# A Minibinder on the Loops of a DUF3828 Protein

A glutamine in a surface loop marked this site on the DUF3828 domain-containing protein from Labrys. Acidic residues lay near it, and a further loop offered a mixture of charges. Its partner was a helical minibinder of 68 residues. Every structure and outcome described here was computed, and none was measured at the bench.

Target: MEQGIRMIRMRELGLGLLLASGLSMPAVAAEISPETTVKQIYSGKTPETKGIDIIGNAKLRAKYLSKDLAAAVKKDIDESAKSGEVGALDFDPVSDSQDPMIKDLKIEPASVQGDRAQVSVSFDRGDPKRDELVYDLVKENEQWRVSNISKKGNAQEAWSLRQMLSLK

Starting binder: MEELDRLLDELIPEAIRRGLSIQEFRALFKAVAKERGLAFEIVFELYRRGIRDAYQAALREAQFRAAA

Structure prediction before any mutation:
């Protein structure tokens, strides 16, 4: 009886140390879902405010975009700065516009399959038709990162951020 | 500025008729603007004047009317 209790305490102490170490890391990762990541990207985007800029801000690209997408965006920005011309990305993909006004934002629950997720977003831009976007996310280093933003539709309306930046 | 507006008015109906994507319209607009000597301000005016958004709005309006 008492030896079993001591064995349990020794194992629990060892597991406790591992759990304490793991808790500091997983607790941060476990609180940020794919849909919460997308909600953060839209933070502060109202008719009155611009919010954060995950495209133009280098720290925010590193935080919110997959490694390859962040590198492709940076390359487009750098090439635009060098040439003095507007790059391949000439609008804000988060707002699907060059001068955003976002009303009545709706973010759907994520569809998650392993290390990949998809989140649908819709909002009103003051047009007759609501805007609808799809976010593809991948998990990198325990964090969900946007790997694509796209607009579905016919051939004239559809776009894909990866395709615009010549990513596969 | 009036030249850019005239160019938009000229190119949008043709681009819709041809079935151009938004990216294809941007390329067409840039090429025609360059041909007509609007080259150096085009970089900033494309972004600021909402050339891409103007075409997108025309496409959305055309589809809304077709669905009604």
């Amino acid at each position: 009886m008492e030896q079993g209790i001591r064995m349990i305490r020794m194992r629990e102490l060892g597991l406790g140390l591992l759990l304490a170490s793991g808790l500091s890391m997983p607790a941060v990762a476990a609180e940020i879902s794919p849909e919460t990541t997308v909600k953060q990207i839209y933070s502060g985007k109202t008719p009155e405010t611009k919010g954060i800029d995950i495209i133009g801000n280098a720290k925010l690209r590193a935080k919110y975009l997959s490694k390859d997408l962040a590198a492709a965006v940076k390359k487009d920005i750098d090439e635009s700065a060098k040439s003095g011309e507007v790059g391949a990305l000439d609008f804000d993909p988060v707002s699907d516009s060059q001068d955003p006004m976002i009303k009545d934002l709706k973010i759907e629950p994520a569809s998650v399959q392993g290390d990949r997720a998809q989140v649908s977003v819709s909002f009103d831009r003051g047009d007759p038709k609501r805007d609808e976007l799809v976010y593809d996310l991948v998990k990198e280093n325990e964090q969900w990162r946007v790997s694509n933003i796209s607009k579905k539709g016919n051939a004239q309306e559809a776009w894909s951020l990866r395709q615009m930046l010549s990513l596969k | 500025m009036e030249e850019l507006d005239r160019l938009l008015d000229e190119l949008i109906p043709e681009a819709i008729r041809r079935g151009l994507s938004i990216q294809e319209f941007r390329a067409l607009f840039k090429a025609v603007a360059k041909e007509r000597g609007l080259a150096f301000e085009i970089v900033f005016e494309l972004y600021r004047r909402g050339i891409r958004d103007a075409y997108q709005a025309a496409l959305r309006e055309a589809q809304f009317r077709a669905a009604a």

That glutamine, the target's Gln98, hydrogen-bonded to the binder's backbone where helix 3 gave way to helix 4. Binder Arg26, Arg52 and Arg60 formed salt bridges with target Asp90, Asp96 and Asp127, respectively. Each mutant was made from, and compared with, the best design so far, called the incumbent.

## The junction of helices 3 and 4

The Y47R and I51V mutant, set against the starting design, was predicted to be a stronger binder. Tyr47 had rested against the target's Asp90, whereas arginine found no steady partner, and Val51 kept isoleucine's backbone hydrogen bond to target Gln98. These contacts did not explain the gain. Both mutations were carried forward.

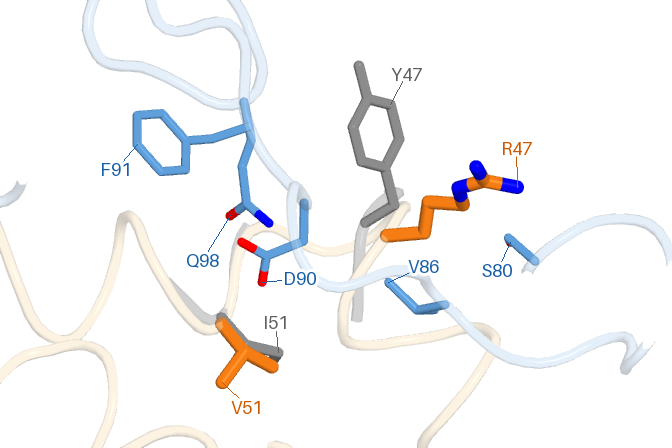
Y47R and I51V near target Val86, Asp90 and Gln98, with old side chains in gray, new ones in orange and target residues in blue. Only one of the repeated predictions is pictured each time, with dashes for its possible hydrogen bonds; only those that persist from model to model count as bonds in the text.

## Helix 4 and the residues facing target Gln156

G19Y and R60F in the binder greatly weakened predicted binding, and no reliable complex emerged. Gly19 had only grazed target Gln156, but Arg60 had paired with target Asp127 and hydrogen-bonded to the backbone of Lys129. A phenyl ring could supply neither interaction.

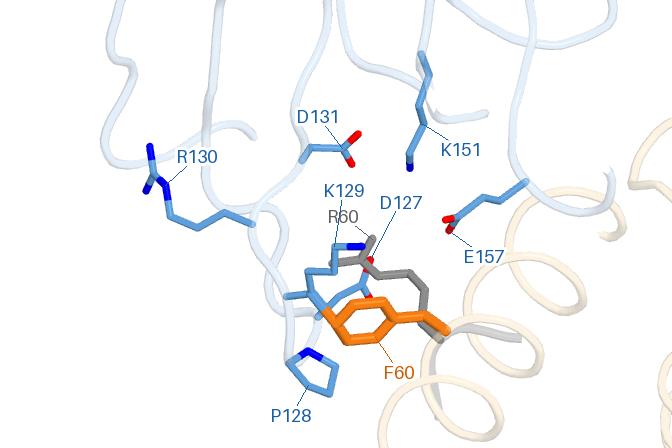
R60F beside target Asp127, Pro128 and Lys129.

Applied to the incumbent, L20K and D53E were predicted to be highly detrimental, leaving the binder's placement uncertain. Leu20 had bonded to target Gln156 through its backbone, which lysine could in principle also do. Asp53 had fitted against target Ser97 and Gln98, hydrogen-bonding to the latter's backbone, so glutamate's extra methylene may have spoiled a close fit.

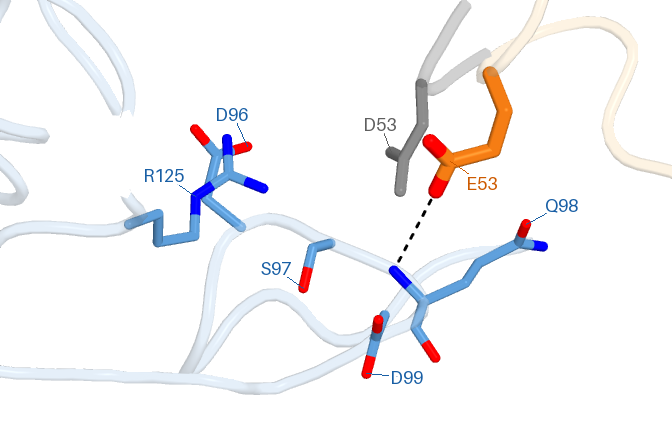
D53E beside target Ser97, Gln98 and Asp99.

The model estimated that R52Q and F64M sharply diminished binding, and it could not settle on a complex. Arg52 had lain against target Phe91 and Gln98 while pairing with Asp96, and Phe64 had covered target Pro128. Glutamine gave up charge and reach, and methionine lacked the flat face that suits a proline ring. Either loss could have mattered.

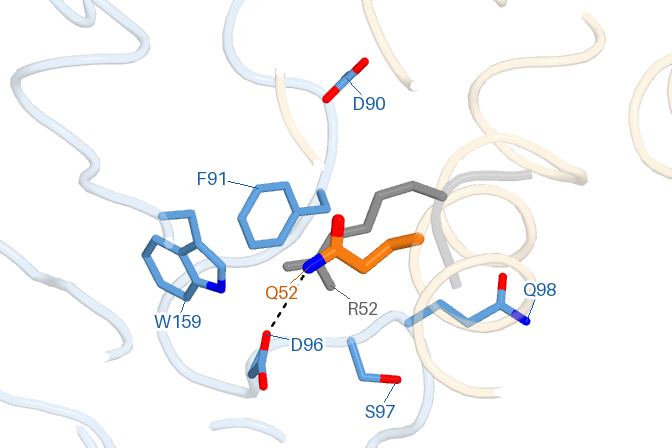
R52Q among target Phe91, Asp96 and Gln98.

When D53L and R60W were applied, the hold on the target was expected to weaken severely. No dependable structure showed why, but both mutations put hydrophobic groups in polar surroundings: leucine by the backbone of target Gln98, and tryptophan where arginine had balanced target Asp127.

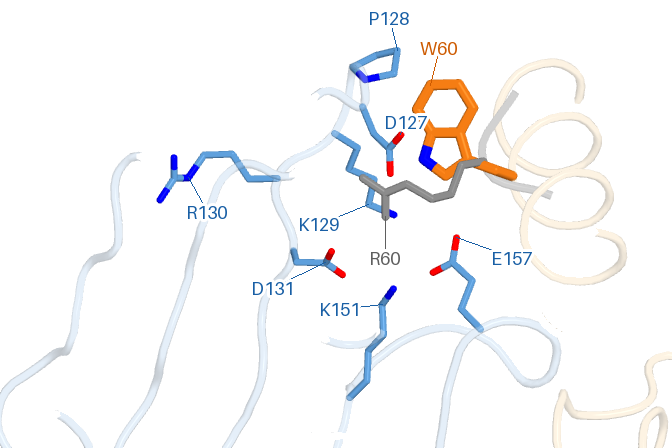
R60W near target Asp127, Lys129 and Lys151.

For Q23D and L59M, the computed consequence was a large loss, with no trustworthy docking arrangement. Gln23 had touched target Met164, and Leu59 had leaned on target Gln156. A shorter, charged aspartate may have been a poor neighbor for methionine, although the more flexible side chain at position 59 could also have contributed.

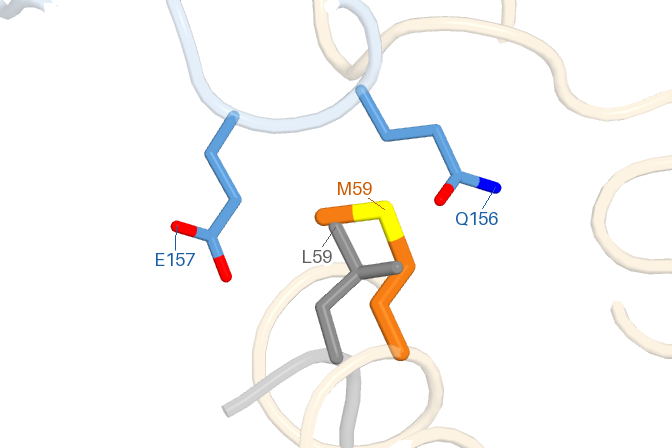
L59M beside target Gln156 and Glu157.

The R52K and R60A mutant was predicted to be a far weaker binder than the incumbent and could not be placed with confidence. Lysine retained a positive charge for target Asp96 but lacked arginine's broad, hydrogen-bonding guanidinium group. Alanine offered target Asp127 no partner at all, so the pair left open whether lysine alone was tolerable.

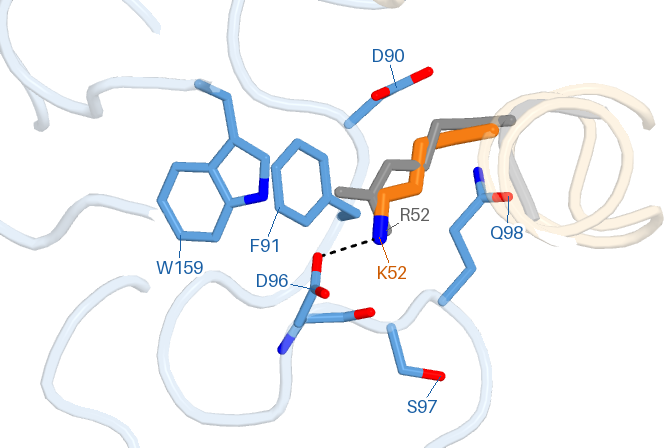
R52K near target Asp90, Phe91 and Asp96.

I16T and I22Y greatly weakened modelled binding, leaving the complex unresolved. Ile16 had merely brushed target Gln156, while Ile22 had shared a main-chain hydrogen bond with it. Exchanging these isoleucines for a small polar residue and a bulky ring may have disturbed the binder's own packing.

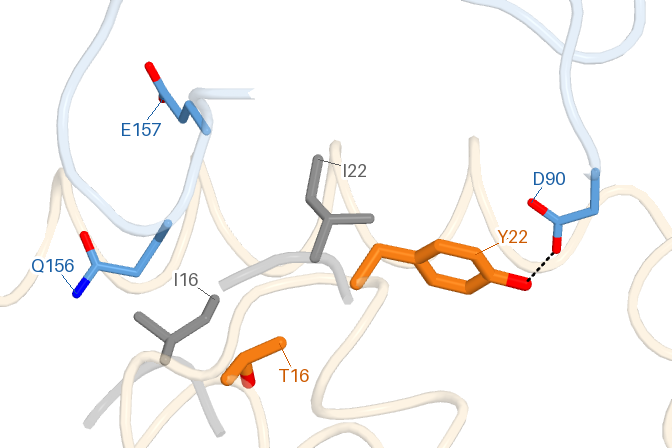
I22Y and I16T near target Asp90, Gln156 and Glu157.

## Helix 3 and the loop around target Glu85

Applied to the incumbent, F40K and F44E were predicted to be beneficial. Phe40 had made no lasting contact, and Phe44 had scarcely reached target Val86. Lys40 now formed a salt bridge with target Glu85, while Glu44 hydrogen-bonded to the backbone of Val86 despite lying near the like charge of Glu85.

Polar side chains apparently suited this loop better than the rings had, though neither mutation was tested alone. Elsewhere, binder Arg47 gained a backbone bond to target Gln98, and binder Arg26 lost its bond to Val86. This mutant became the incumbent.

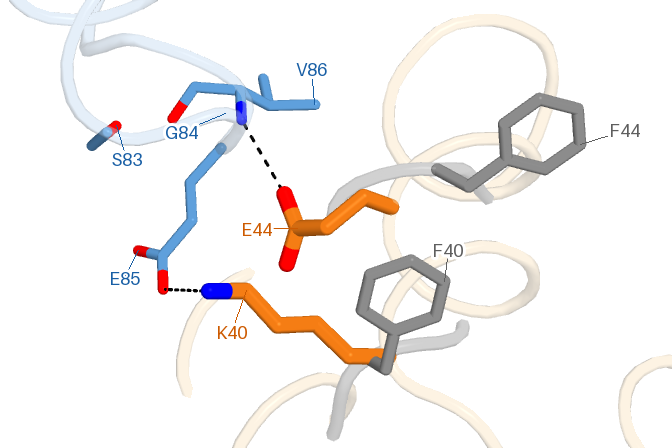
F44E and F40K along target Ser83, Gly84, Glu85 and Val86.

When E44Y and Q63E were applied, binding was expected to weaken greatly. Tyr44 lay against target Glu85 and Val86 without the backbone hydrogen bond, and binder Lys40 lost its salt bridge. Gln63 had hydrogen-bonded to target Glu157, whereas Glu63 faced it with a like charge. A new salt bridge to target Lys129 evidently did not compensate for these changes.

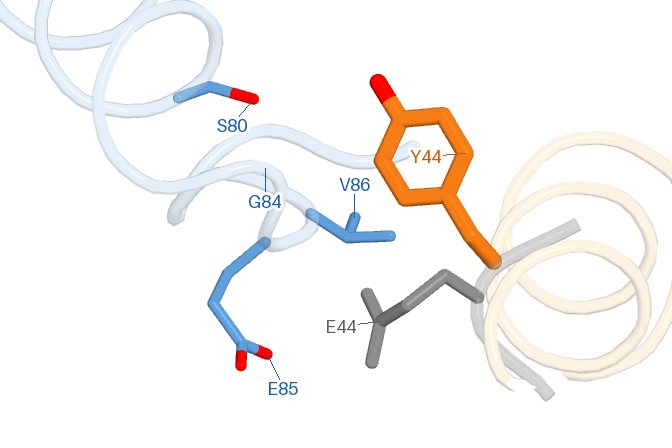
E44Y beside target Glu85 and Val86.

## The two ends of helix 4

The predicted consequence of A15L and Q63F was a heavy loss, with no credible bound arrangement. Ala15 had been at the fringe of target Gln156, where leucine may have been too large. Phenylalanine, meanwhile, could not reproduce the hydrogen bond from Gln63 to target Glu157.

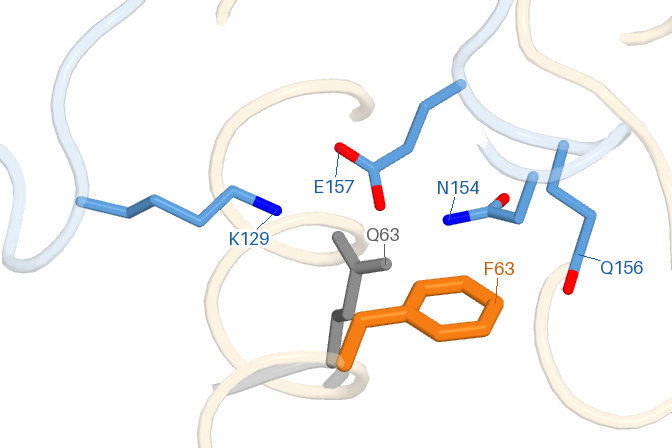
Q63F near target Lys129, Gln156 and Glu157.

Set against the incumbent, the D53E and F64R mutant was a much weaker binder in the prediction, and its position was ill defined. Glutamate again lengthened a side chain fitted against target Ser97 and Gln98. Arginine replaced the ring on target Pro128 with a positive charge, possibly unwelcome beside the target's Lys129.

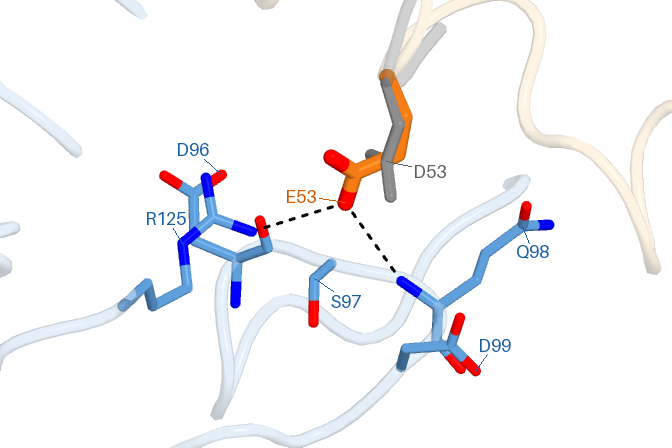
D53E near target Ser97, Gln98 and Arg125.

## From target Val86 to Gln98

R26A and E44H in the binder severely weakened predicted binding, and no clear complex remained. Arg26 had paired with target Asp90 and hydrogen-bonded to the backbone of Gly87 and Ala88, all beyond the means of a methyl group. Histidine may also have failed to keep the bond from Glu44 to target Val86.

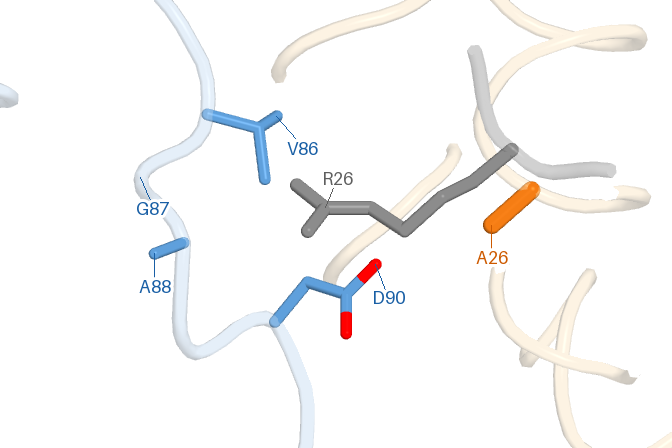
R26A facing target Gly87, Ala88 and Asp90.

Applied together, R52L and D53H were predicted to be strongly detrimental, yielding no reliable binding geometry. Leucine could offer a hydrophobic surface to target Phe91 but no salt bridge to Asp96. Histidine brought a larger ring to the spot where aspartate had met target Gln98, so adjacent polar attachments were probably disrupted at once.

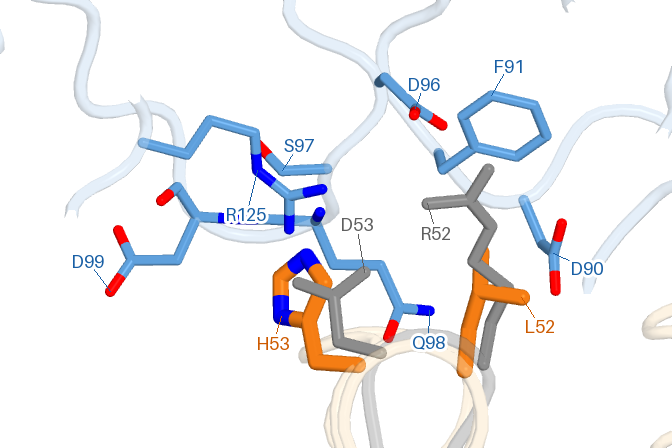
D53H and R52L laid onto the incumbent's pose, near target Phe91, Asp96 and Gln98.

The model estimated that R47K and D53P drastically diminished binding, and it left the binder's orientation in doubt. Arg47 had touched target Val86 and bonded to Gln98 through its backbone, roles lysine might have preserved. Asp53 had also used its backbone to bind Gln98, and proline, having no amide hydrogen, was the likelier problem.

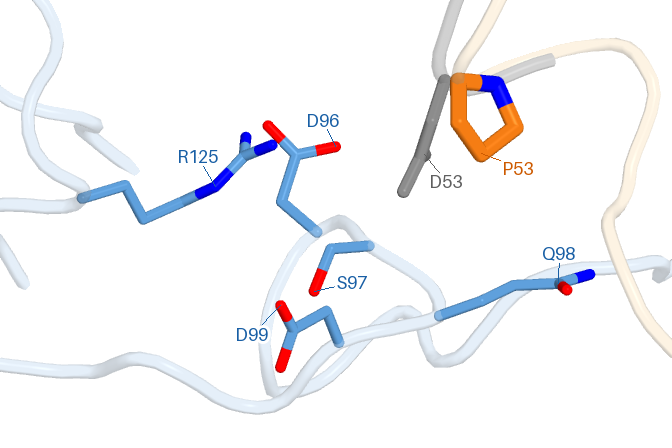
D53P beside target Ser97 and Gln98.

With G50E and D53E applied, association was expected to weaken markedly, and no convincing complex was found. Gly50 and Asp53 had both made backbone bonds to target Gln98, and replacing glycine may have strained the binder's turn. D53E had now fared badly with three different partners, which implicated it without isolating it.

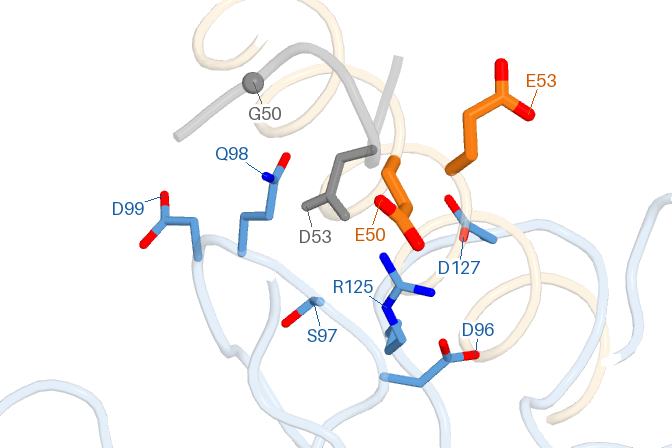
D53E and G50E laid onto the incumbent's pose, near target Ser97, Gln98 and Asp99.

For I22M and R47Y, the computed consequence was a gain. The restored tyrosine kept arginine's contacts with target Val86 and Gln98, and added packing and a hydrogen bond with Asp90. Met22 lost the main-chain bond to target Gln156. Elsewhere, binder Val51 regained its backbone bond to Gln98, while binder Lys30 lost its salt bridge to target Glu85.

Tyrosine's reach across Val86 and Asp90 was a plausible benefit. Yet its earlier removal had also accompanied an improvement, so the partner mutations or the altered surroundings may have decided both results. Both mutations entered the incumbent.

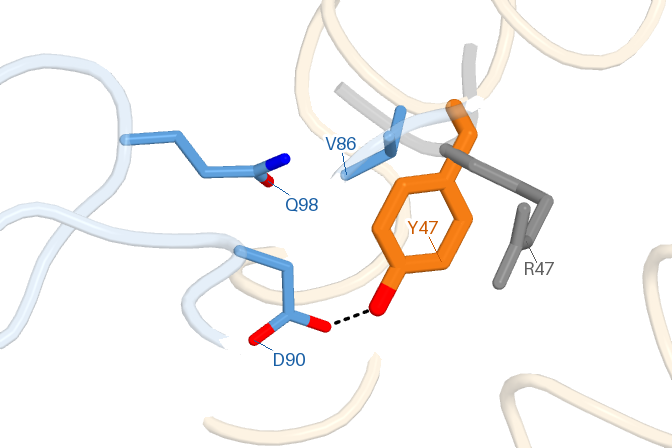
R47Y among target Val86, Asp90 and Gln98.

The L20E and R52G mutant, set against this new incumbent, was predicted to bind far more weakly and had no well-defined position. Glycine removed the entire side chain that had spanned target Phe91, Asp96 and Gln98, and may have loosened helix 4. Glutamate added a charge where the backbone of Leu20 had met target Gln156.

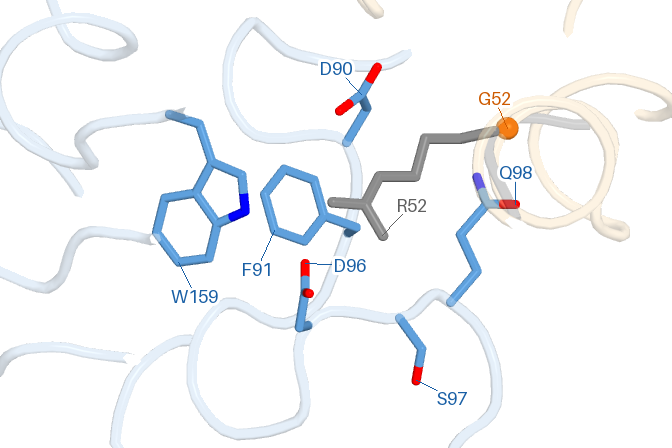
R52G facing target Phe91, Asp96 and Gln98.

R48G and F64Q in the binder weakened predicted binding. Arg48 had rested on target Val86, whereas glycine only skimmed Gln98. Phe64 had covered target Pro128 and Lys129, whereas glutamine hardly reached Pro128, and binder Arg60 no longer packed against target Asp127. The lost packing seemed to outweigh a backbone bond gained between binder Gly50 and target Gln98.

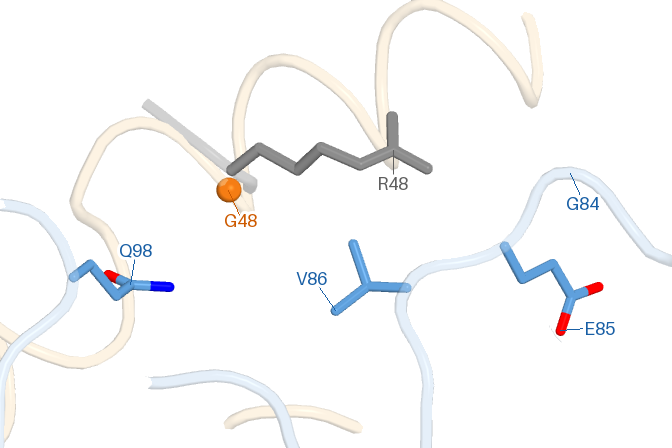
R48G near target Glu85, Val86 and Gln98.

## The whole interface

The best design was the incumbent produced by I22M and R47Y. It differed from the start by I22M, F40K, F44E and I51V, and was predicted to bind far better.

Final binder: MEELDRLLDELIPEAIRRGLSMQEFRALFKAVAKERGLAKEIVEELYRRGVRDAYQAALREAQFRAAA

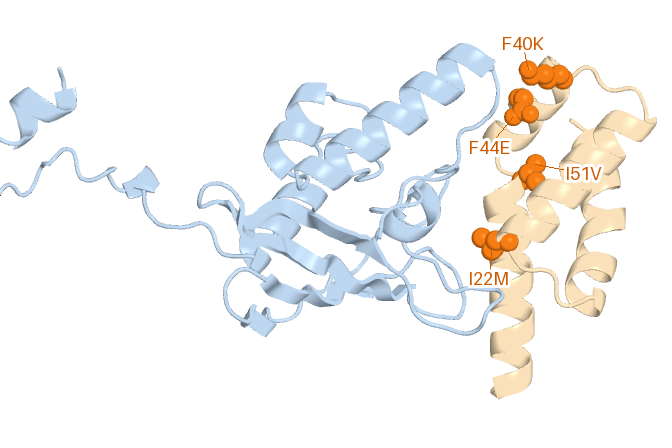
The final complex, with the target in pale blue, the binder in pale orange and side chains that differ from the start as orange spheres.

The predictions favored a binder that offered backbone hydrogen bonds to target Gln98 and met the target's Asp90, Asp96 and Asp127 with arginines at positions 26, 52 and 60. They also favored a short aspartate at binder position 53. Along the target loop bearing Glu85 and Val86, the preferred combination was Lys40 for charge pairing and Glu44 for backbone hydrogen bonding, with Tyr47 and Arg48 providing packing. On the other flank, binder Leu20 and Leu59 met target Gln156, and the ring of Phe64 covered target Pro128.

Because mutations came in pairs, these preferences remained inferences. On that footing, the predictions argued against replacing the three aspartate-bound arginines, enlarging Asp53 or exchanging it for proline, giving up the ring at position 64, and putting hydrophobic bulk where the target offered a charge or a hydrogen bond.